# Mutational analysis of a nanobody against a nucleotidyltransferase-like protein

The target is a nucleotidyltransferase-like protein from Pseudomonadota, and the sequence used may represent one domain of it. The site is a mostly helical surface, bordered by strand residues, that mixes hydrophobic side chains with polar and charged ones.

Target sequence: MTTRLPEERIVAFLQAALQQPPELLGVWLFGSQANGHANAGSDVDLAVLVAGKVDTVRLWEVGQALATELDLDVDLLDLRAASTVTQYQVITTGRRLWQKDAQAALYESAILSDKTELDAARRELLMEVREQGRVYGKP

Starting nanobody (VHH) sequence: EVQLVESGGGLVQPGRSLTLSCAASGFISSDYIMGWYRQAPGKQRELVAAITYETPFYADSVKGRFTISRDNAKNSIYLQMNSLRPEDTALYYCAALDFGEPGRSYWGQGTQVTVSS

In silico complex, binder last:
């Protein structure tokens, strides 16, 4: 594959298509397009951070419109609505295409802190299992 | 409309300490993140520290020297800066992300910290 994704065009499209306020704060690319393993038919996996609530149907519509614009399948997710694990994967294995005035970094810091707390809780549970010989069933 | 007001900057010698304060005036929702950024001359603005409800985050360059804390009753955050170095010289900005309806982002005007002999 010799053609790179038109990342500036993707960001401009999202800026125009998403209603503001609430402000669009950041756009990430993740998945195969971000890690260099993409081929001509690969999905475009995108995450957005918005400073508020995003209607799920509206976000899906924006993703479909972008898919038409790019002639590629697009998976567009609301970063705040994703699980902590998914959020962590997006920001650590993907790459940020754009942020408003460095503001996305503030949310990324919260994701890192939440993941650290999740990992500590899992470690504590695993220590209890080793001491007691069983796994507690429910979080 | 929320306004962020920073204070506490100044000129200090290397190795000394300063405490920065930032108060959010107006109504901010219960769903917000606040933090401190800094910008040195000729450099891009960078995140220094952030805090959500009780969990802090620090840039690697300040870990162990800086401590962020939060007073929820006053919608304020503080940055205790210990063992200051000349490379900490910068304009320090308070920032907030308010995820209320509608959600918005905010910057303060900045407070200067200068670390020099």
């Amino acid at each position: 594959m010799t053609t790179r994704l038109p990342e500036e065009r993707i960001v401009a499209f999202l800026q125009a298509a998403l209603q503001q306020p609430p402000e669009l704060l950041g756009v990430w690319l993740f998945g195969s397009q971000a890690n260099g393993h993409a081929n001509a038919g690969s999905d475009v996996d995108l995450a957005v951070l918005v400073a508020g609530k995003v209607d799920t149907v509206r976000l899906w519509e924006v993703g479909q419109a972008l898919a038409t614009e790019l002639d590629l399948d697009v998976d567009l997710l609301d970063l705040r609505a994703a699980s902590t694990v998914t959020q962590y994967q997006v920001i650590t294995t993907g790459r940020r295409l754009w942020q408003k005035d460095a503001q996305a970094a503030l949310y990324e810091s919260a994701i890192l802190s939440d993941k650290t707390e999740l990992d500590a809780a899992r470690r504590e549970l695993l220590m209890e299992v080793r001491e007691q010989g069983r796994v507690y069933g429910k979080p | 409309e929320v306004q962020l007001v920073e204070s506490g900057g100044g000129l200090v010698q290397p190795g000394r300490s300063l405490t920065l304060s930032c108060a959010a005036s107006g109504f901010i929702s219960s769903d917000y993140i606040m933090g401190w950024y800094r910008q040195a001359p000729g450099k891009q603005r960078e995140l220094v520290a952030a805090i959500t409800y009780e969990t802090p985050f620090y840039a690697d360059s300040v870990k162990g020297r800086f401590t962020i804390s939060r007073d929820n009753a006053k919608n304020s955050i503080y940055l205790q800066m210990n063992s200051l170095r000349p490379e900490d010289t910068a304009l320090y900005y308070c920032a907030a992300l308010d995820f209320g309806e509608p959600g918005r982002s905010y910057w303060g005007q900045g407070t200067q910290v200068t670390v020099s002999s």

All structures and binding outcomes here come from computation, not experiment. Residues are numbered sequentially along each chain, not by an antibody scheme. Each mutant is built from, and compared with, the reference, meaning the best design up to that point.

In the starting model, all three complementarity-determining regions (CDRs) reach the target, as do the binder's framework residues Tyr37, Leu47 and Trp107.

## CDR2 and neighbouring loops along the target helix

The CDR2 mutant Phe57→Asn ranks far worse than the starting design. Binder Phe57 rests against target Ser109 and Leu112, whereas the mutant cannot be placed reliably on the target. Asparagine is smaller and more polar, so the loss of aromatic packing is a plausible cause in this background.

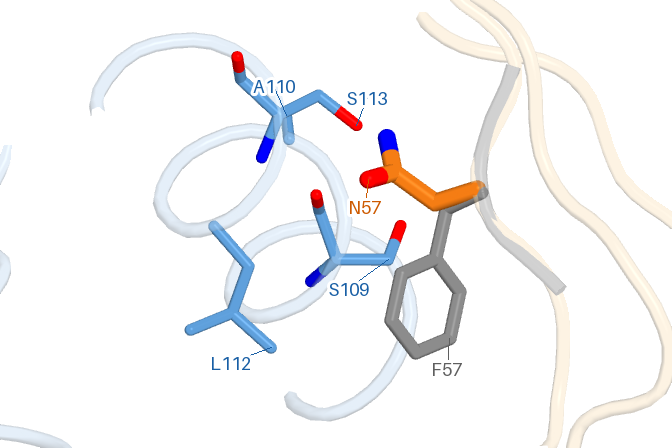
Binder Phe57→Asn near target Ser109, Leu112 and Ser113, with the old side chain gray, the new one orange and target residues blue. Dashes in these pictures mark polar contacts in a single prediction; the description keeps to bonds found in a majority of the models.

Predicted binding is also sharply reduced by Asp31→Ser/Phe57→His. Binder Asp31, in CDR1, forms a salt bridge with target Arg80 that neutral serine cannot reproduce, and histidine offers target Leu112 a more polar ring than phenylalanine does. No dependable binding geometry emerges, and either mutation could be responsible.

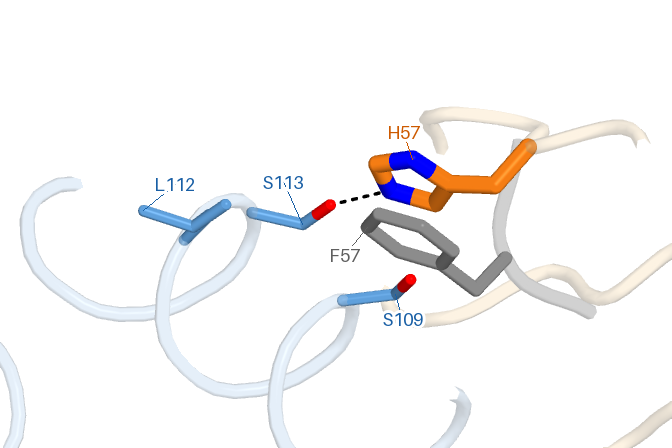
Binder Phe57→His with target Ser109, Leu112 and Ser113.

With Thr52→Phe, in CDR2, the modelled interface deteriorates severely. The binder's threonine lies against target Ala110, and the position of the mutant on the target is uncertain. One possibility is that the much larger ring does not fit the way the starting design sits on the helix.

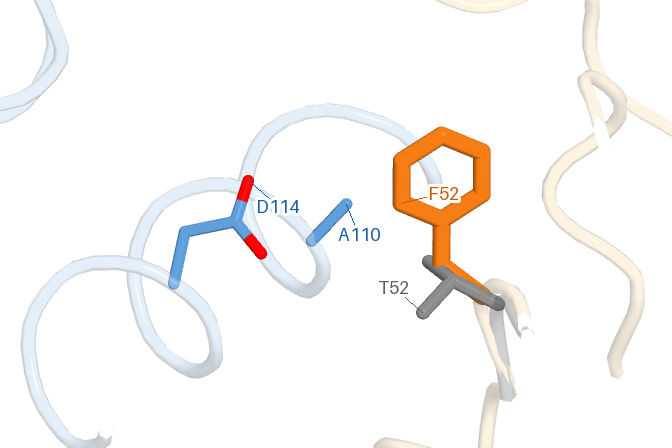
Binder Thr52→Phe beside target Ala110 and Asp114.

Asp31→Ser/Ala95→Leu is a much poorer predicted binder. It again removes the charge that pairs with target Arg80, while enlarging a residue at the base of CDR3 that only grazes target Gln103 and Leu106. Leucine could in principle add hydrophobic contact, but there is no trustworthy model to show this, and the two effects cannot be separated.

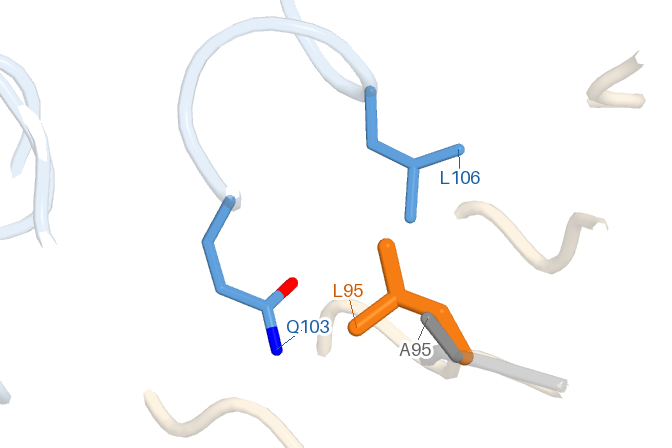
Binder Ala95→Leu with target Gln103 and Leu106.

The modelled interaction gets much weaker with Thr55→Asn/Ser105→Gly. Binder Thr55, in CDR2, contacts target Ser113 and Glu117 and hydrogen-bonds to the latter. Binder Ser105, in CDR3, bonds to target Glu23 through both backbone and side chain and touches target Gln103. Both hydroxyl groups are removed and glycine adds flexibility, any of which might explain why the mutant finds no well-defined placement.

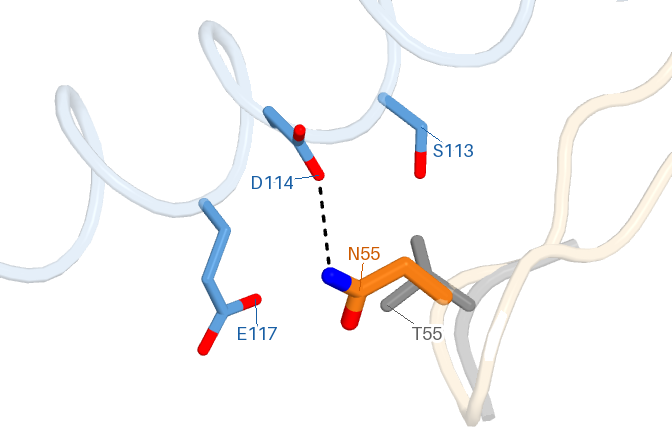
Binder Thr55→Asn near target Ser113, Asp114 and Glu117.

Ile33→Val, in CDR1, ranks far worse, and the starting design remains the reference. Binder Ile33 sits against target Leu106 and Tyr107, a hydrophobic part of the helix. Valine is only one carbon smaller, yet the complex is no longer predicted with confidence, which suggests that side-chain reach matters here as well as hydrophobicity.

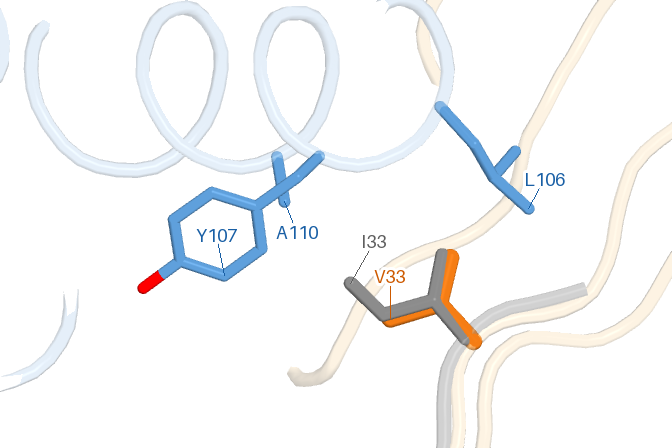
Binder Ile33→Val with target Leu106, Tyr107 and Ala110.

Predicted binding is improved by Thr52→Phe/Ser105→Leu, and this mutant becomes the reference. Binder Phe52 extends along target Ala110, Ser113 and Asp114, where threonine reached only Ala110. Binder Leu105 gives up the hydrogen bonds to target Glu23 and instead lies against target Ala102 and Gln103.

The nanobody also shifts on the target. Its Thr55 gains a backbone hydrogen bond to target Ser113 and contact with target Thr116, while its Phe99 leaves target Ala51 and reaches target Ala110. Binder Asp31 loses the salt bridge to target Arg80, and binder Leu97 loses contact with target Leu106. Because Phe52 alone ranks far worse, Leu105 appears to permit an arrangement in which the ring fits. Leu105 is not tested alone, so its independent value is unknown.

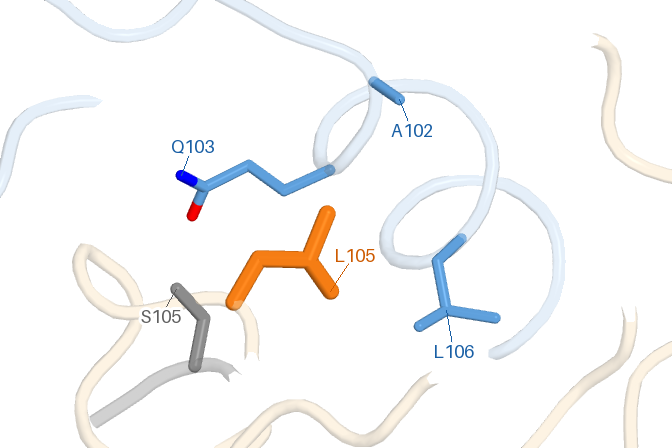
Binder Ser105→Leu with target Ala102, Gln103 and Leu106.

## Loop contacts from target Gln103 to Glu117

Phe99→Val, in CDR3, is a far poorer predicted binder than the new reference. The binder's phenylalanine spans target Tyr107, Ala110 and Ile111, a largely nonpolar patch well suited to a broad ring. Valine presumably covers less of it, a loss that this background seems unable to absorb, although the mutant model is too uncertain to supply contacts.

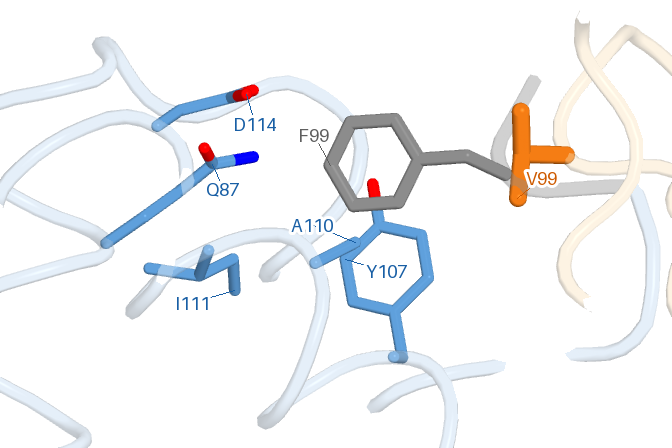
Binder Phe99→Val near target Tyr107, Ala110 and Ile111.

The modelled interface deteriorates greatly with Thr55→Tyr/Phe99→Met. Binder Thr55 now fits against target Ser113 and Thr116 and hydrogen-bonds to target Ser113 and Glu117. Tyrosine would carry its hydroxyl much farther out, while methionine replaces the rigid ring beside target Tyr107 with a flexible chain. Either could account for the lack of a reliable complex.

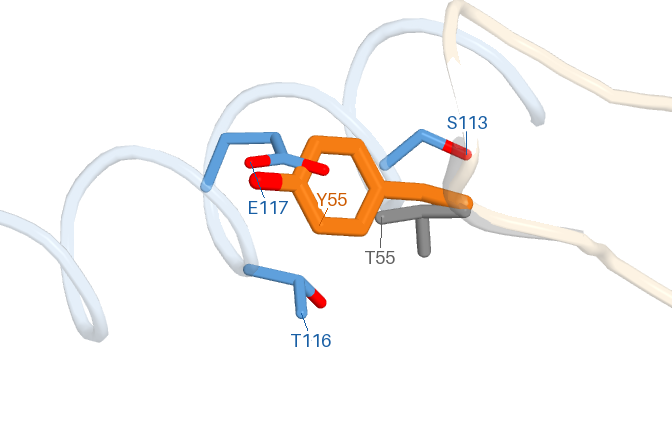
Binder Thr55→Tyr with target Ser113, Thr116 and Glu117.

Gly35→Pro/Gly103→Glu strongly reduces predicted binding. Binder Gly35, in CDR1, makes only marginal contact with target Leu106, and the backbone of binder Gly103, in CDR3, hydrogen-bonds to target Gln103. Glycine allows tight spaces and backbone shapes that other residues, especially proline, do not. Strain or crowding is therefore plausible, but the mutant's placement is unresolved.

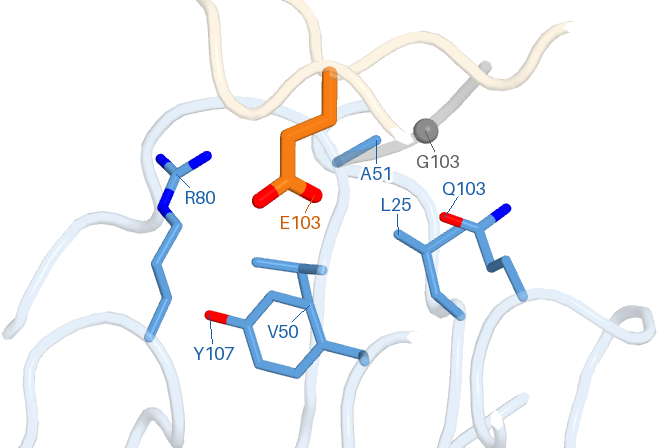
Binder Gly103→Glu among target Leu25, Arg80, Gln103 and Tyr107.

For Thr55→Val/Leu97→Phe, the modelled interaction gets far weaker. Valine keeps the shape of binder Thr55 but lacks the hydroxyl needed to bond to target Glu117. Phenylalanine adds bulk in CDR3, where binder Leu97 already meets target Gln103 and Tyr107. Without a credible mutant complex, a lost hydrogen bond cannot be distinguished from overpacking.

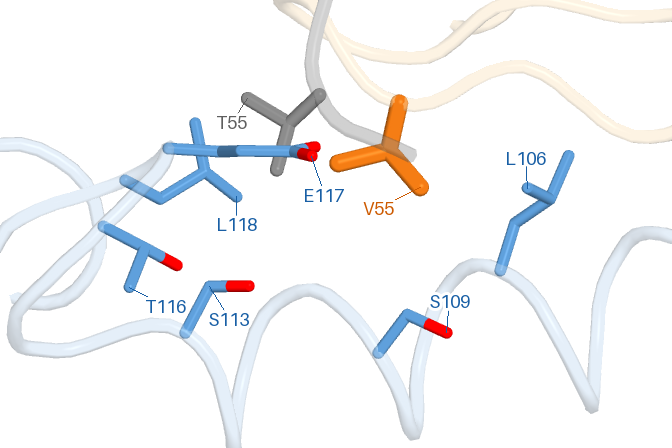
Binder Thr55→Val near target Ser113, Thr116 and Glu117.

## CDR2 around target Ser113

Phe52→Trp ranks far worse than the reference. Binder Phe52 lies across target Ala110, Ser113 and Asp114, and no firm arrangement is predicted with tryptophan. As this is a single mutation, it suggests that aromatic character is not enough and that the larger indole fits this surface poorly.

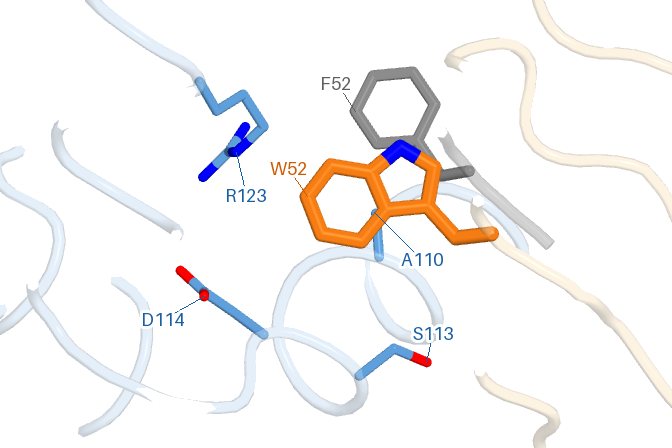
Binder Phe52→Trp with target Ala110, Ser113 and Asp114.

A much poorer predicted binder also results from Phe52→Thr/Gly100→Arg. Restoring threonine removes the ring from the target helix, while arginine replaces a CDR3 glycine that only brushes target Arg80. The mutant has no clear binding geometry. This is consistent with Phe52 and Leu105 working as a pair, but the accompanying arginine prevents a firm conclusion.

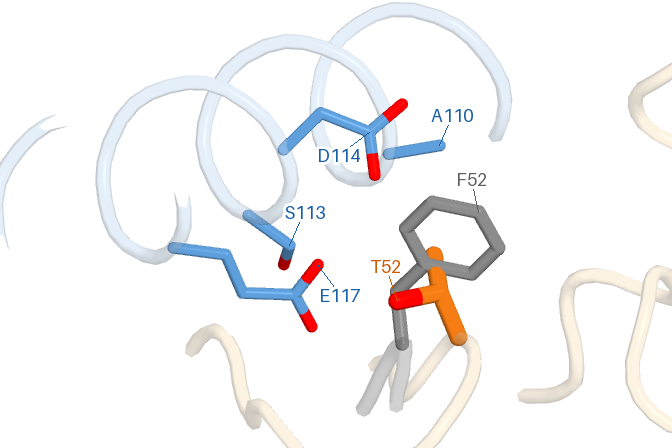
Binder Phe52→Thr near target Ala110, Ser113, Asp114 and Glu117.

When Phe57→Asn is made in the Phe52/Leu105 background, the modelled interface improves, and the mutation is carried forward. Binder Phe57 offered only packing against target Ser109 and Leu112. Asn57 keeps the Leu112 contact and adds hydrogen bonds to the backbone of target Ser109 and to target Ser113.

The same mutation ranks far worse in the starting design. A reasonable inference is that the shifted nanobody brings the amide within reach of polar partners, since hydrogen bonds depend closely on distance and angle.

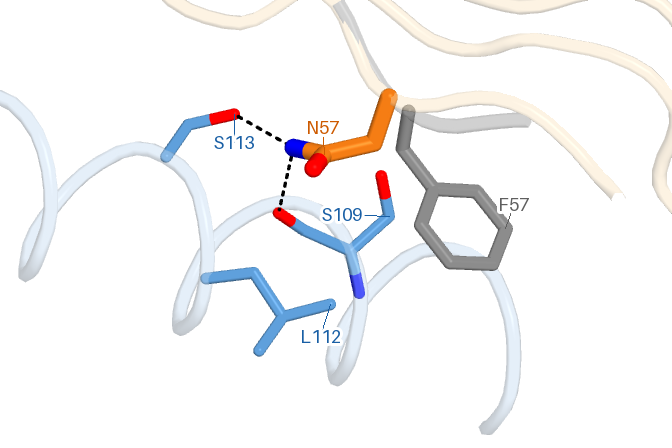
Binder Phe57→Asn with target Ser109, Leu112 and Ser113.

Against this updated reference, Phe52→Asp/Arg104→Lys greatly reduces predicted binding. Aspartate removes the ring that covers target Ala110 and Ser113 and would put a negative charge near target Asp114, where repulsion is plausible. The CDR3 mutation conserves the charge of a residue that scarcely reaches target Gln103. Position 52 is thus the likelier cause, though it is not isolated and the mutant cannot be positioned with confidence.

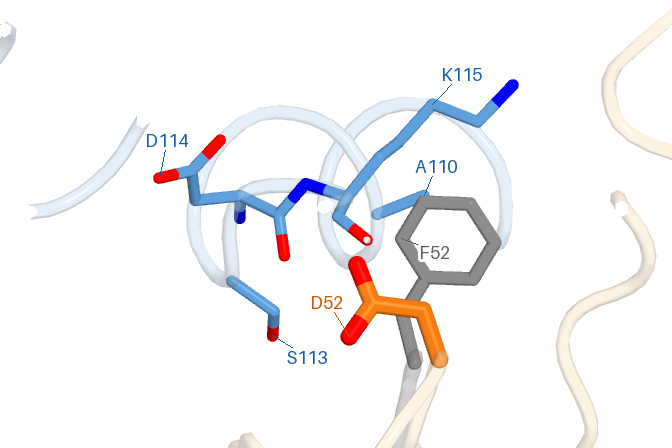
Binder Phe52→Asp beside target Ala110, Ser113 and Asp114.

## CDR3 near target Arg80 and the strands

Pro102→Phe/Leu105→Tyr makes the modelled interaction much weaker. Binder Pro102 nestles among target Leu25, Leu49, Arg80 and Tyr107, and binder Leu105 meets target Ala102 and Gln103. The aromatic replacements may be too bulky for these spaces, and losing proline may loosen the loop. The prediction is too uncertain to decide between these explanations.

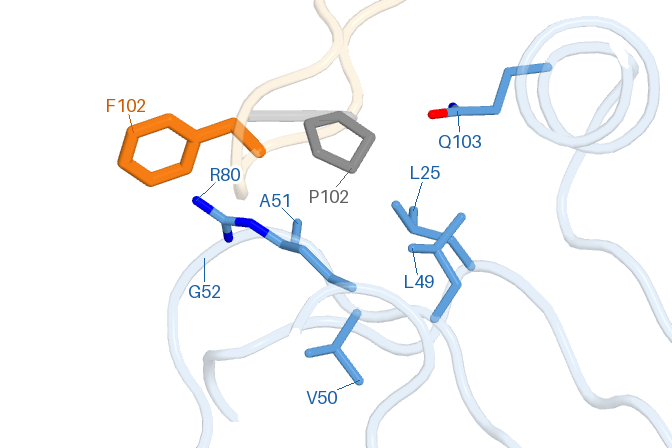
Binder Pro102→Phe among target Leu25, Leu49, Arg80 and Gln103.

Phe99→Val/Gly100→Arg ranks better and becomes the reference. Binder Val99 retains contact with target Tyr107 and Ala110 but not Ile111. Binder Arg100 forms a backbone hydrogen bond to target Arg80, which glycine hardly touched. Elsewhere, binder Asn57 loses its bond to the backbone of target Ser109.

The new backbone bond may offset the reduced packing, but the contacts show no role for the arginine side chain itself. Val99 alone ranks far worse in the earlier background containing Phe57, so its acceptance here could depend on Arg100, Asn57 or both. Arg100 likewise appears in an earlier, much poorer mutant, one that lacks Phe52.

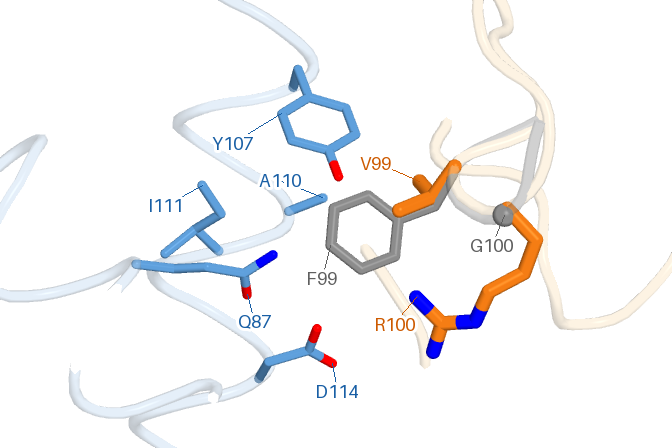
Binder Phe99→Val/Gly100→Arg with target Gln87, Tyr107, Ala110 and Ile111.

With Phe52→Trp/Gly103→Leu, the modelled interface deteriorates sharply, and the reference is retained. Tryptophan again replaces the ring lying on target Ala110, Ser113 and Asp114, while leucine adds bulk where the binder's backbone bonds to target Gln103. No reliable complex is obtained. Given its earlier result, tryptophan could be sufficient to explain this, leaving the effect of leucine unknown.

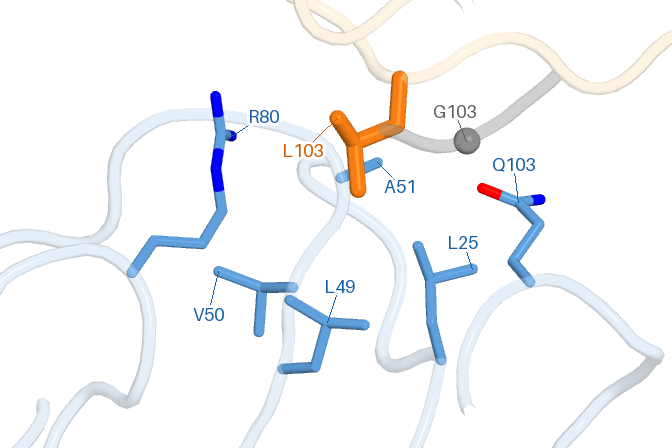
Binder Gly103→Leu near target Leu25, Leu49, Arg80 and Gln103.

## The complete interface

The best design overall carries Thr52→Phe/Phe57→Asn/Phe99→Val/Gly100→Arg/Ser105→Leu. It ranks far better than the starting design, and its interface is predicted with confidence.

Final nanobody sequence: EVQLVESGGGLVQPGRSLTLSCAASGFISSDYIMGWYRQAPGKQRELVAAIFYETPNYADSVKGRFTISRDNAKNSIYLQMNSLRPEDTALYYCAALDVREPGRLYWGQGTQVTVSS

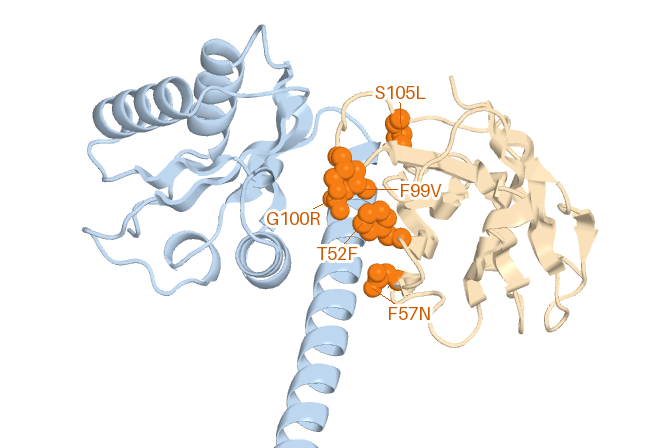
The whole final complex, with the target pale blue, the binder pale orange and side chains that differ from the start shown as orange spheres.

The predictions favor a binder that covers the target helix from Ala102 to Ala110 with mostly hydrophobic side chains. Binder Ile33, Tyr37, Leu47, Leu97, Val99, Leu105 and Trp107 provide this cover, and Tyr37 also hydrogen-bonds to the backbone of target Ala102. Isoleucine is preferred to valine at position 33, at least in the starting background. The framework residues are never varied, so their importance is inferred from contacts alone.

Toward the more polar stretch from target Ser113 to Glu117, the favored CDR2 has phenylalanine at 52, accompanied by Leu105 in CDR3, and compact hydrogen-bonding side chains at 55 and 57, namely threonine and asparagine. In CDR3, the models favor Pro102 against target Leu25, Arg80 and Tyr107, with backbone hydrogen bonds from binder Arg100 to target Arg80 and from binder Gly103 to target Gln103. The initial salt bridge to target Arg80 and the bonds to target Glu23 are not needed in this arrangement.

The predictions disfavor tryptophan at binder position 52. On the weaker evidence of paired mutations, they also disfavor aspartate there, replacement of Thr55 or Gly103, proline at 35, and aromatic residues at 97, 102 or 105. Above all, they favor particular combinations: Phe52, Asn57 and Val99 each sharply reduce predicted binding when first introduced alone, yet all belong to the best-ranked design.